A minibinder against Topoisomerase I damage affected protein 2

The starting design was a 66-residue minibinder that laid a strand and a helix against Topoisomerase I damage affected protein 2 from Saitoella complicata. All structures and binding outcomes described here were predicted by computation, and none was measured.

Target sequence: MQRQYHRGANTSDSAGKPHLLTKYKTTNNMTASAPVSIDTLKQSASSACAKALSGVLSYDHTQTSTWSSDIINTLLSDLHGHFGSSYKLVVNSIVLQTSEAGPQQGLNVAHGAFWDNTKDGLWTYDYNEVKGVRVVVTVTWTAV

Starting design: DDEEKLIYIIVINVVNSAKELLEETGKDIKVSVYVKILFYDGTISYWKIEIEVTKNGVEIKVKKLN

Predicted complex (target, then binder):
């Protein structure tokens, strides 16, 4: 099943099989409805990740809760004023250990779903500045 | 319950991606996912999801933190 929106071409999602609850697969950013510029999203996400992972040299599983909490709280604090009370915001952070020699291809950890493409949206940021650590942050908004 | 549906969708998508990564790398995959939802009325929902994928199977732990 395609999705009516994204999948224009040969999306070869590695999942191989559609599932009922995964109708939204790995998707493009959907920012047409955003009440904030893409540059603002990038700056906020980049700054939040850089700050939270400052001084981090390698993956440490005991720190993932701290890294994620810092990223999410900073990002929500930065973005709340731009969205206001007219939106529900979802921010999630995925932290993955990566191999220094291993590729990052094929990893697609998009998540989130929305059904009203005129008012709702999502934007995903991938942070790879620290060896062995990959952070994927998604901001999803749904309008009242 | 839309909140739990969202968490479930996230879990499924991450598990599928982690399985693919395991197949590509041959290495066990450990992923931490944290989700914070800010609702219209200012209330917050905060979730932790831990996923580990090995050749022997998948372990998933989901906990609401608040």
């Amino acid at each position: 099943m395609q999705r009516q929106y994204h999948r224009g071409a040969n999306t070869s999602d590695s999942a191989g099989k559609p599932h009922l609850l995964t109708k939204y697969k790995t998707t493009n950013n959907m920012t047409a409805s955003a009440p904030v510029s893409i540059d603002t999203l990038k700056q906020s996400a980049s700054s939040a990740c850089a700050k939270a992972l400052s001084g981090v040299l390698s993956y440490d599983h005991t720190q993932t809760s701290t890294w994620s909490s810092d990223i999410i709280n900073t990002l929500l604090s930065d973005l709340h004023g731009h969205f206001g009370s007219s939106y529900k915001l979802v921010v999630n952070s995925i932290v993955l250990q990566t191999s220094e020699a291993g590729p990052q291809q094929g990893l697609n950890v998009a998540h989130g779903a929305f059904w009203d493409n005129t008012k709702d949206g999502l934007w995903t940021y991938d942070y790879n500045e620290v060896k062995g650590v990959r952070v994927v942050v998604t901001v999803t908004w749904t309008a009242v | 319950d839309d909140e739990e549906k969202l968490i479930y969708i996230i879990v499924i998508n991450v598990v599928n991606s982690a399985k693919e990564l395991l197949e590509e790398t041959g290495k066990d995959i450990k992923v931490s996912v944290y989700v914070k939802i800010l609702f219209y009325d200012g209330t917050i929902s905060y979730w932790k999801i831990e996923i580990e994928v090995t050749k022997n199977g998948v372990e998933i732990k989901v906990k609401k933190l608040n």

The binder's first strand paired with a target strand, with Ser32, Tyr34, Lys36 and Leu38 making backbone hydrogen bonds to target Val95, Ser93, Val91 and Leu89, respectively. The side chains of Ser32, Tyr34 and Lys36 faced a target helix, along the stretch from Thr64 to Leu76. On the strand's other face, Val33, Val35, Ile37 and Phe39 met the target's sheet, and just past its end Tyr40 rested against the target's C terminus. The binder's helix reached target Val90 and the loop from Leu107 to His111.

Each trial made one or more substitutions in the binder and was compared with the parent sequence, meaning the best design up to that point.

Trial 1. Asn13Thr left computed binding about the same. On the binder's helix, asparagine had formed a hydrogen bond to the backbone of target Ala110, whereas threonine lay against Ala110 and His111. The added packing may have offset the lost bond. The starting design remained the parent sequence.

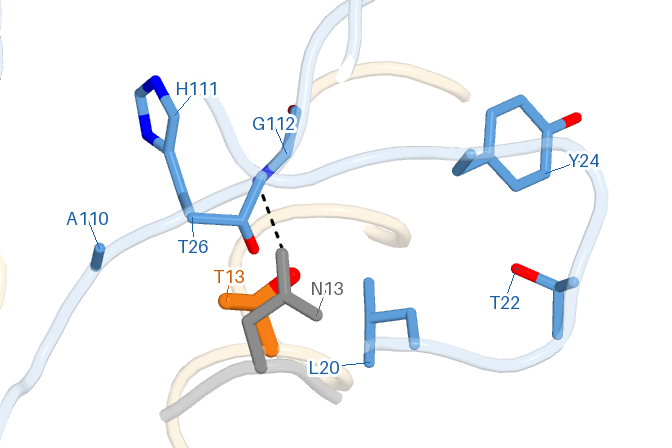
Asn13Thr beside target Ala110, His111 and Gly112, with the old side chain in gray, the new one in orange and target residues in blue. Dashes in these pictures mark polar contacts in a single prediction; the description keeps to bonds found in a majority of the models.

Trial 2. Ile9Glu ranked worse and was not kept. This helix position only grazed the target, at Gly112 as isoleucine and at His111, Gly112 and Ala113 as glutamate. A charge without a partner may have carried a cost, but such light contacts explained little.

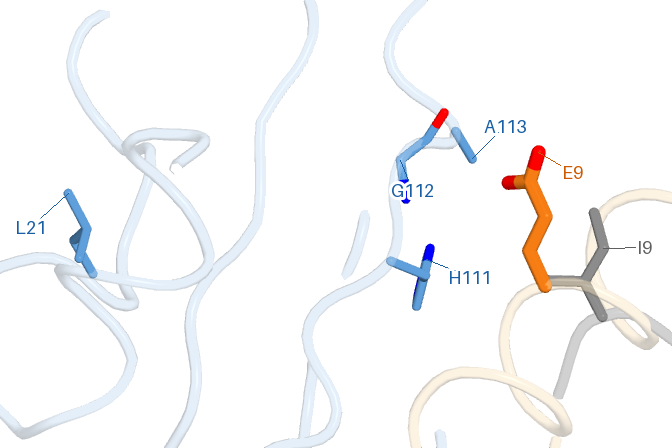
Ile9Glu near target His111, Gly112 and Ala113.

Trial 3. With Ser32Asn/Lys48Glu, computed binding went down sharply, and the pair was discarded. Ser32 had been hydrogen-bonded to target Thr64 and, through its backbone, to Val95; asparagine merely brushed them. The binder shifted, and its Tyr40 came away from target Tyr87. Position 48, on the second strand, had no lasting target contact in either form. Asparagine may have been too large for the serine's place, although neither substitution was tried alone.

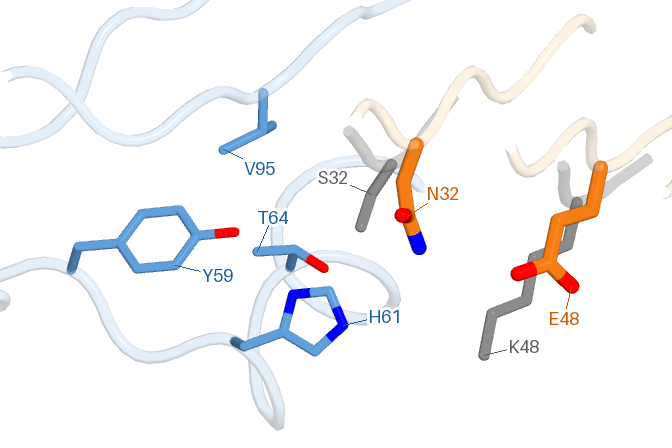
Ser32Asn/Lys48Glu with target Tyr59, His61, Thr64 and Val95.

Trial 4. Lys5Glu was predicted to be very harmful and was dropped. Neither side chain at this helix position held on to the target, yet the binder moved, bringing its Leu21, Val31 and Leu38 against target Gln105, Ile94 and Leu76, respectively. The contacts did not explain why reversing this charge cost so much.

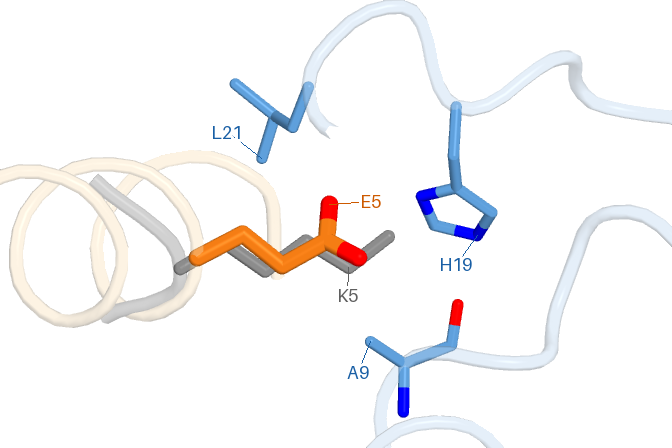
Lys5Glu shown with target Ala9, His19 and Leu21.

Trial 5. The predicted effect of Asn13Thr/Lys36Leu was positive. On the first strand, leucine gave up the lysine's hydrogen bond to target Asn73 but preserved the packing against Ile72 and Leu76 and the backbone bond to Val91. Binder Thr13 exchanged the asparagine's hydrogen bond for contact with target Val109 and Ala110. Since Asn13Thr alone had been neutral, the gain probably came from setting an uncharged, hydrophobic side chain on a hydrophobic patch. Both substitutions entered the parent sequence.

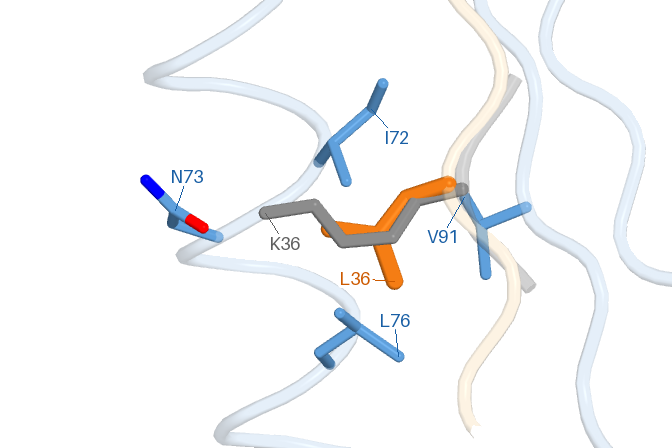
Lys36Leu among target Ile72, Asn73, Leu76 and Val91.

Trial 6. Phe39Asp was predicted to be harmless, though no improvement, so the parent sequence stood. At the end of the first strand, phenylalanine had leaned on target Lys88, which aspartate scarcely reached despite its opposite charge. Binder Ile37 also lost contact with Lys88, while binder Lys48 gained a hydrogen bond to target Ser65. The aromatic ring appeared dispensable.

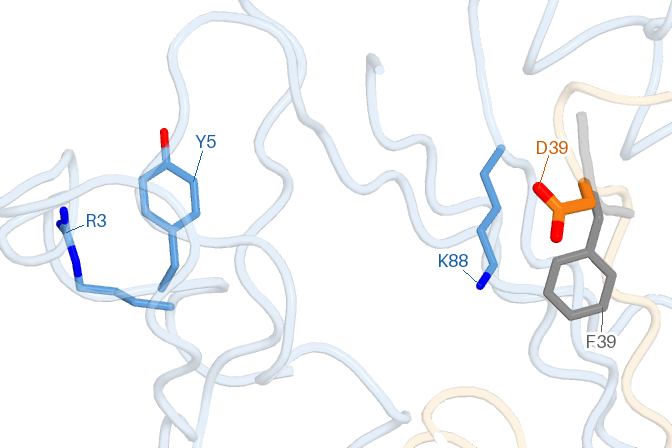
Phe39Asp with target Arg3, Tyr5 and Lys88.

Trial 7. Lys27Ala/Val35Phe ranked far worse and was rejected. In the parent sequence, loop residue Lys27 touched target Ser99, and strand residue Val35 sat against target Asn92. The variant could not be placed reliably on the target, leaving no new contacts to interpret. A bulky ring may have crowded the paired strands, but the loop substitution could also have contributed.

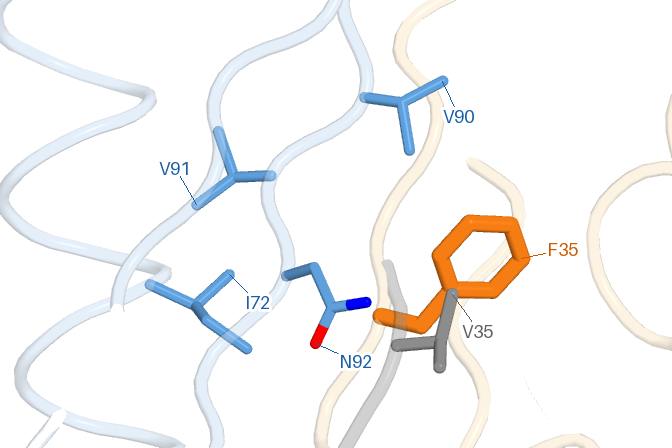
Val35Phe near target Val90, Val91 and Asn92.

Trial 8. Tyr8Glu/Glu24Leu had a strongly negative predicted effect and was set aside. Both positions lay on the binder's helix. Residue 8 made no persistent target contact before or after, and Leu24 lacked the glutamate's faint contact with target Gln105. So small a difference at the interface did not account for the result.

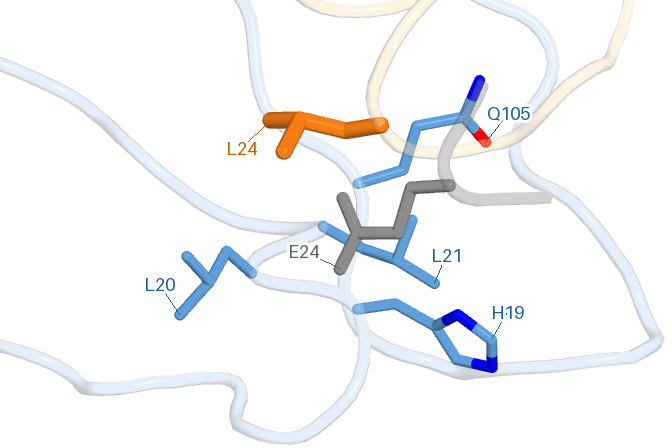
Glu24Leu with target His19, Leu20, Leu21 and Gln105.

Trial 9. Ala18Leu/Glu50Pro sent computed binding far down, and neither was retained. Helix position 18 went from skimming target Leu107 to skimming Leu96, and position 50 lost a marginal contact with target His61. As the binder shifted, Ser32 lost its backbone bond to target Val95, and Tyr34 lost its packing on target Thr64 and its bond to Ser65, although Val14 now met target Ile94. Proline, which lacks a backbone amide hydrogen, may have disrupted the second strand, or the larger leucine may have displaced the helix.

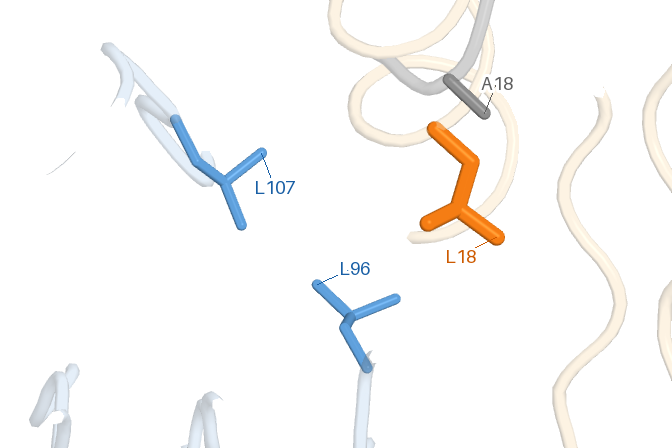
Ala18Leu beside target Leu96 and Leu107.

Trial 10. Ile9Val/Tyr34Arg ranked much worse, leaving the parent sequence unchanged. Ile9 by then packed against target His111 and Phe114, whereas the shorter valine hardly reached His111. Arg34 maintained the hydrogen bonds to the target backbone at Ser65 and Ser93, and traded contact with Thr64 for Ser69 and Ile72. New contacts from binder Leu38 to target Leu76 and from binder Tyr46 to target Ser69 did not compensate. Placing a charge beside hydrophobic Ile72 was one possible cause.

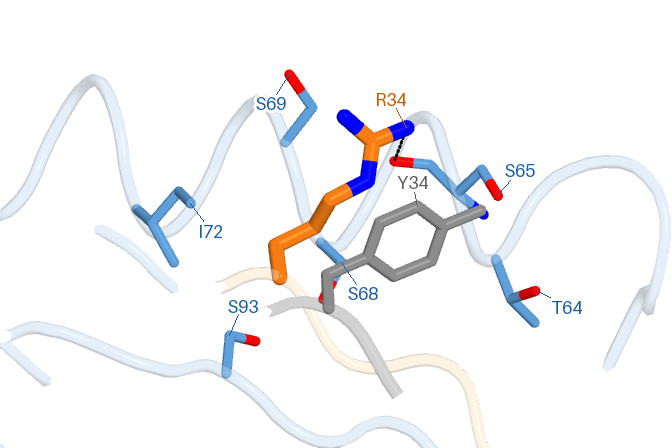
Tyr34Arg among target Thr64, Ser65, Ser68, Ser69 and Ile72.

Trial 11. Tyr34Phe/Phe39Met was predicted to be harmful and was not adopted. Without its hydroxyl, residue 34 lost the hydrogen bond to the backbone of target Ser65, along with the packing on Thr64. Met39 made only glancing contact with target Lys88, and binder Lys48 bonded to target Ser65. Because position 39 had tolerated aspartate, the change at 34 seemed the likelier cause.

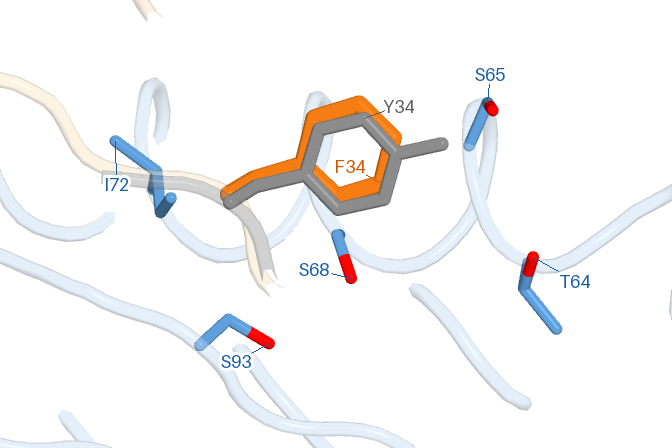
Tyr34Phe beside target Thr64, Ser65 and Ser68.

Trial 12. With Ile9Glu/Tyr34Met, computed binding went up, and both were carried forward. Methionine lost the tyrosine's bond to target Ser65 and its contact with Thr64, but stretched along Ser65, Ser68, Ser69 and Ile72 with the backbone pairing intact. Binder Leu38 and Ile44 closed on target Leu76, and binder Tyr46 on target Ile72. Glu9 gave up the isoleucine's packing on target His111 and Phe114. As Ile9Glu alone had ranked worse, albeit in an earlier parent sequence, the flexible, nonpolar methionine was the more plausible source of the gain.

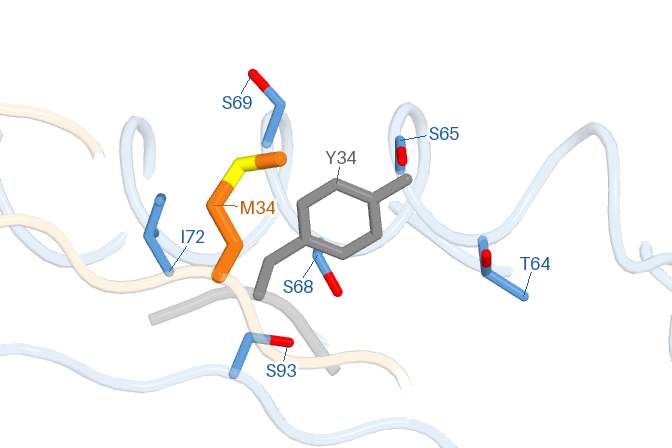
Tyr34Met among target Thr64, Ser65, Ser68, Ser69 and Ile72.

Trial 13. The predicted effect of Lys27Ile/Tyr46Glu was strongly negative, and the pair was dropped. From the second strand, Tyr46 had covered target Ile72 and Asn73 and hydrogen-bonded to the latter; glutamate only grazed that surface. Binder Met34 also parted from target Ile72, and binder Ile44 from target Leu76. Position 27 lost just a weak contact with target Ser99, so removal of the tyrosine probably mattered more.

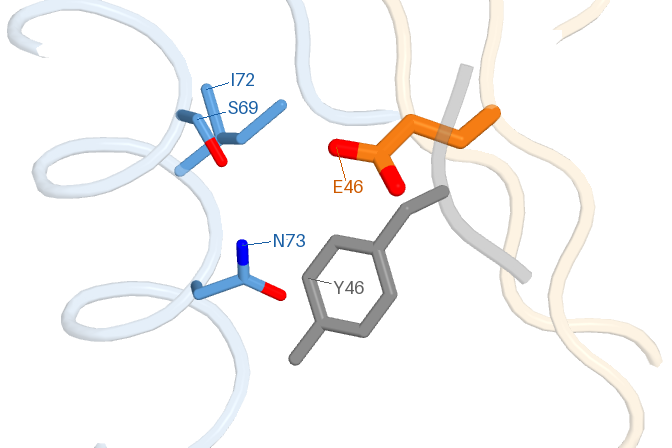
Tyr46Glu near target Ser69, Ile72 and Asn73.

Trial 14. Leu36Val/Ile37Tyr ranked far worse and was not kept. Valine still touched target Ile72 and paired with Val91, but fell short of Leu76. Tyr37 stayed on target Val90 without the isoleucine's contact with Lys88. Binder Leu38, Ile44 and Tyr46 lost the packing gained in trial 12, although binder Leu21 picked up target Leu96. Loosening of the hydrophobic cluster was a reasonable explanation, and either substitution could have caused it.

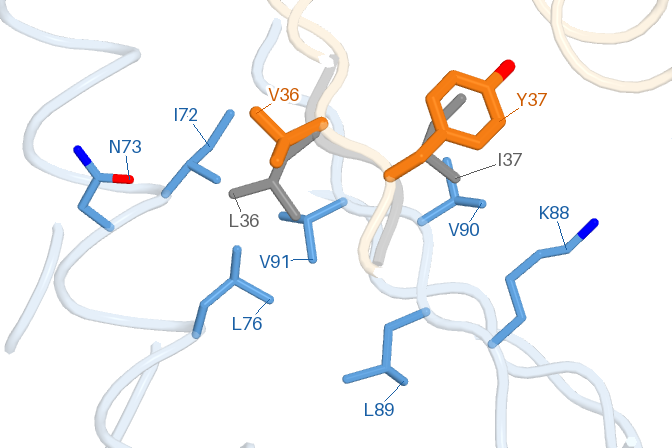
Leu36Val/Ile37Tyr with target Ile72, Leu76, Lys88 and Val90.

Trial 15. After Glu4Asp/Leu36Arg, computed binding went down steeply, so the parent sequence was retained. No dependable arrangement of the complex emerged. Helix residue Glu4 had made no stable target contact, whereas Leu36 had rested on target Ile72 and Leu76. Arginine's broad, charged tip probably suited that patch poorly, though its effect was not isolated.

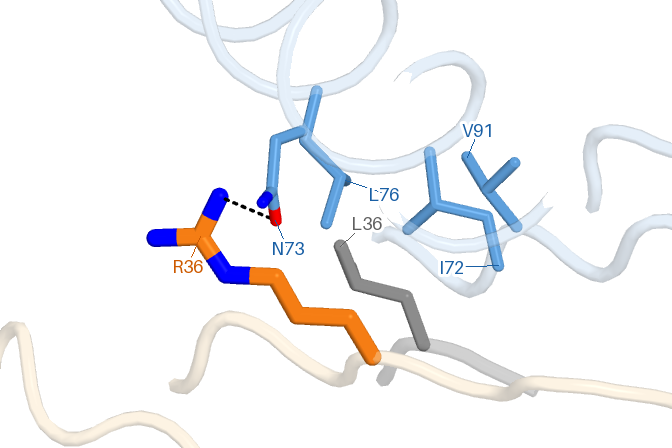
Leu36Arg among target Ile72, Asn73, Leu76 and Val91.

Trial 16. Val35Thr was predicted to be helpful and joined the parent sequence. Threonine, nearly the same shape as valine, preserved the packing against target Asn92 and added a hydrogen bond to it. Giving that polar residue a partner without adding bulk apparently outweighed the loss of contact between binder Leu38 and target Leu76.

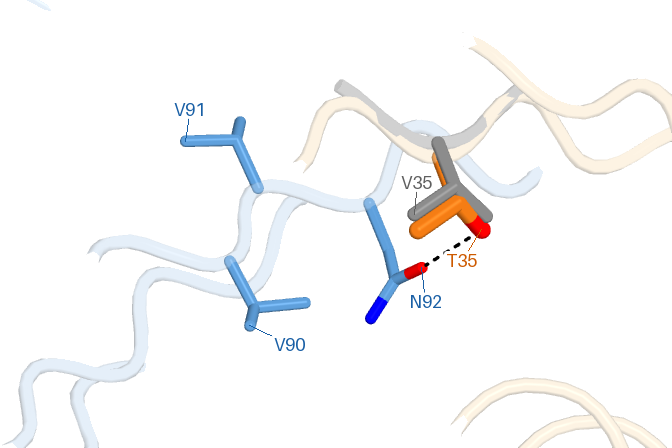
Val35Thr beside target Val90, Val91 and Asn92.

The best design overall carried Ile9Glu/Asn13Thr/Tyr34Met/Val35Thr/Lys36Leu. It ranked far better than the starting design, and its interface was predicted with confidence.

Final design: DDEEKLIYEIVITVVNSAKELLEETGKDIKVSVMTLILFYDGTISYWKIEIEVTKNGVEIKVKKLN

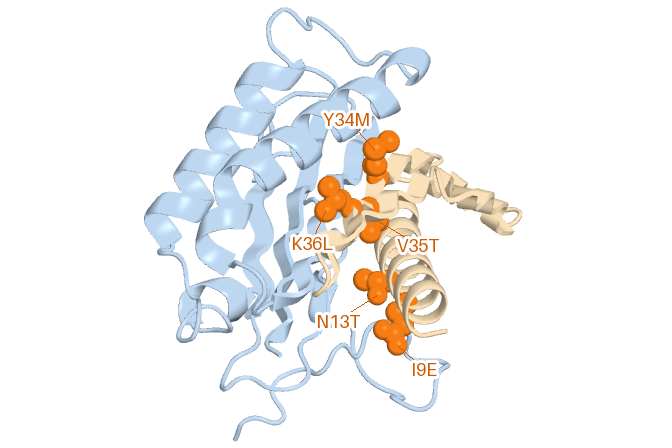
The final complex, with the target in pale blue, the binder in pale orange and the side chains that differ from the start as orange spheres.

Against this target, the predictions favored a binder strand whose backbone paired with the target at binder positions 32, 34, 36 and 38. Facing the target helix, they favored a small hydrogen-bonding serine at 32, a flexible methionine at 34, and a leucine at 36 long enough to reach both target Ile72 and Leu76, supported by aromatic Tyr46 from the second strand. Facing the sheet, they favored a compact, polar threonine at 35 opposite target Asn92. Binder Tyr40 lay against the target's C terminus but was never varied, while position 13 accepted threonine and position 39 accepted aspartate.

The predictions disfavored variants with arginine at 34 or 36, a shorter side chain at 36, aromatic bulk at 35 or 37, glutamate at 46 or proline in the second strand, although each of these came with another substitution. They also disfavored Lys5Glu and Tyr8Glu/Glu24Leu, so helix positions with little or no target contact could not be assumed free to change.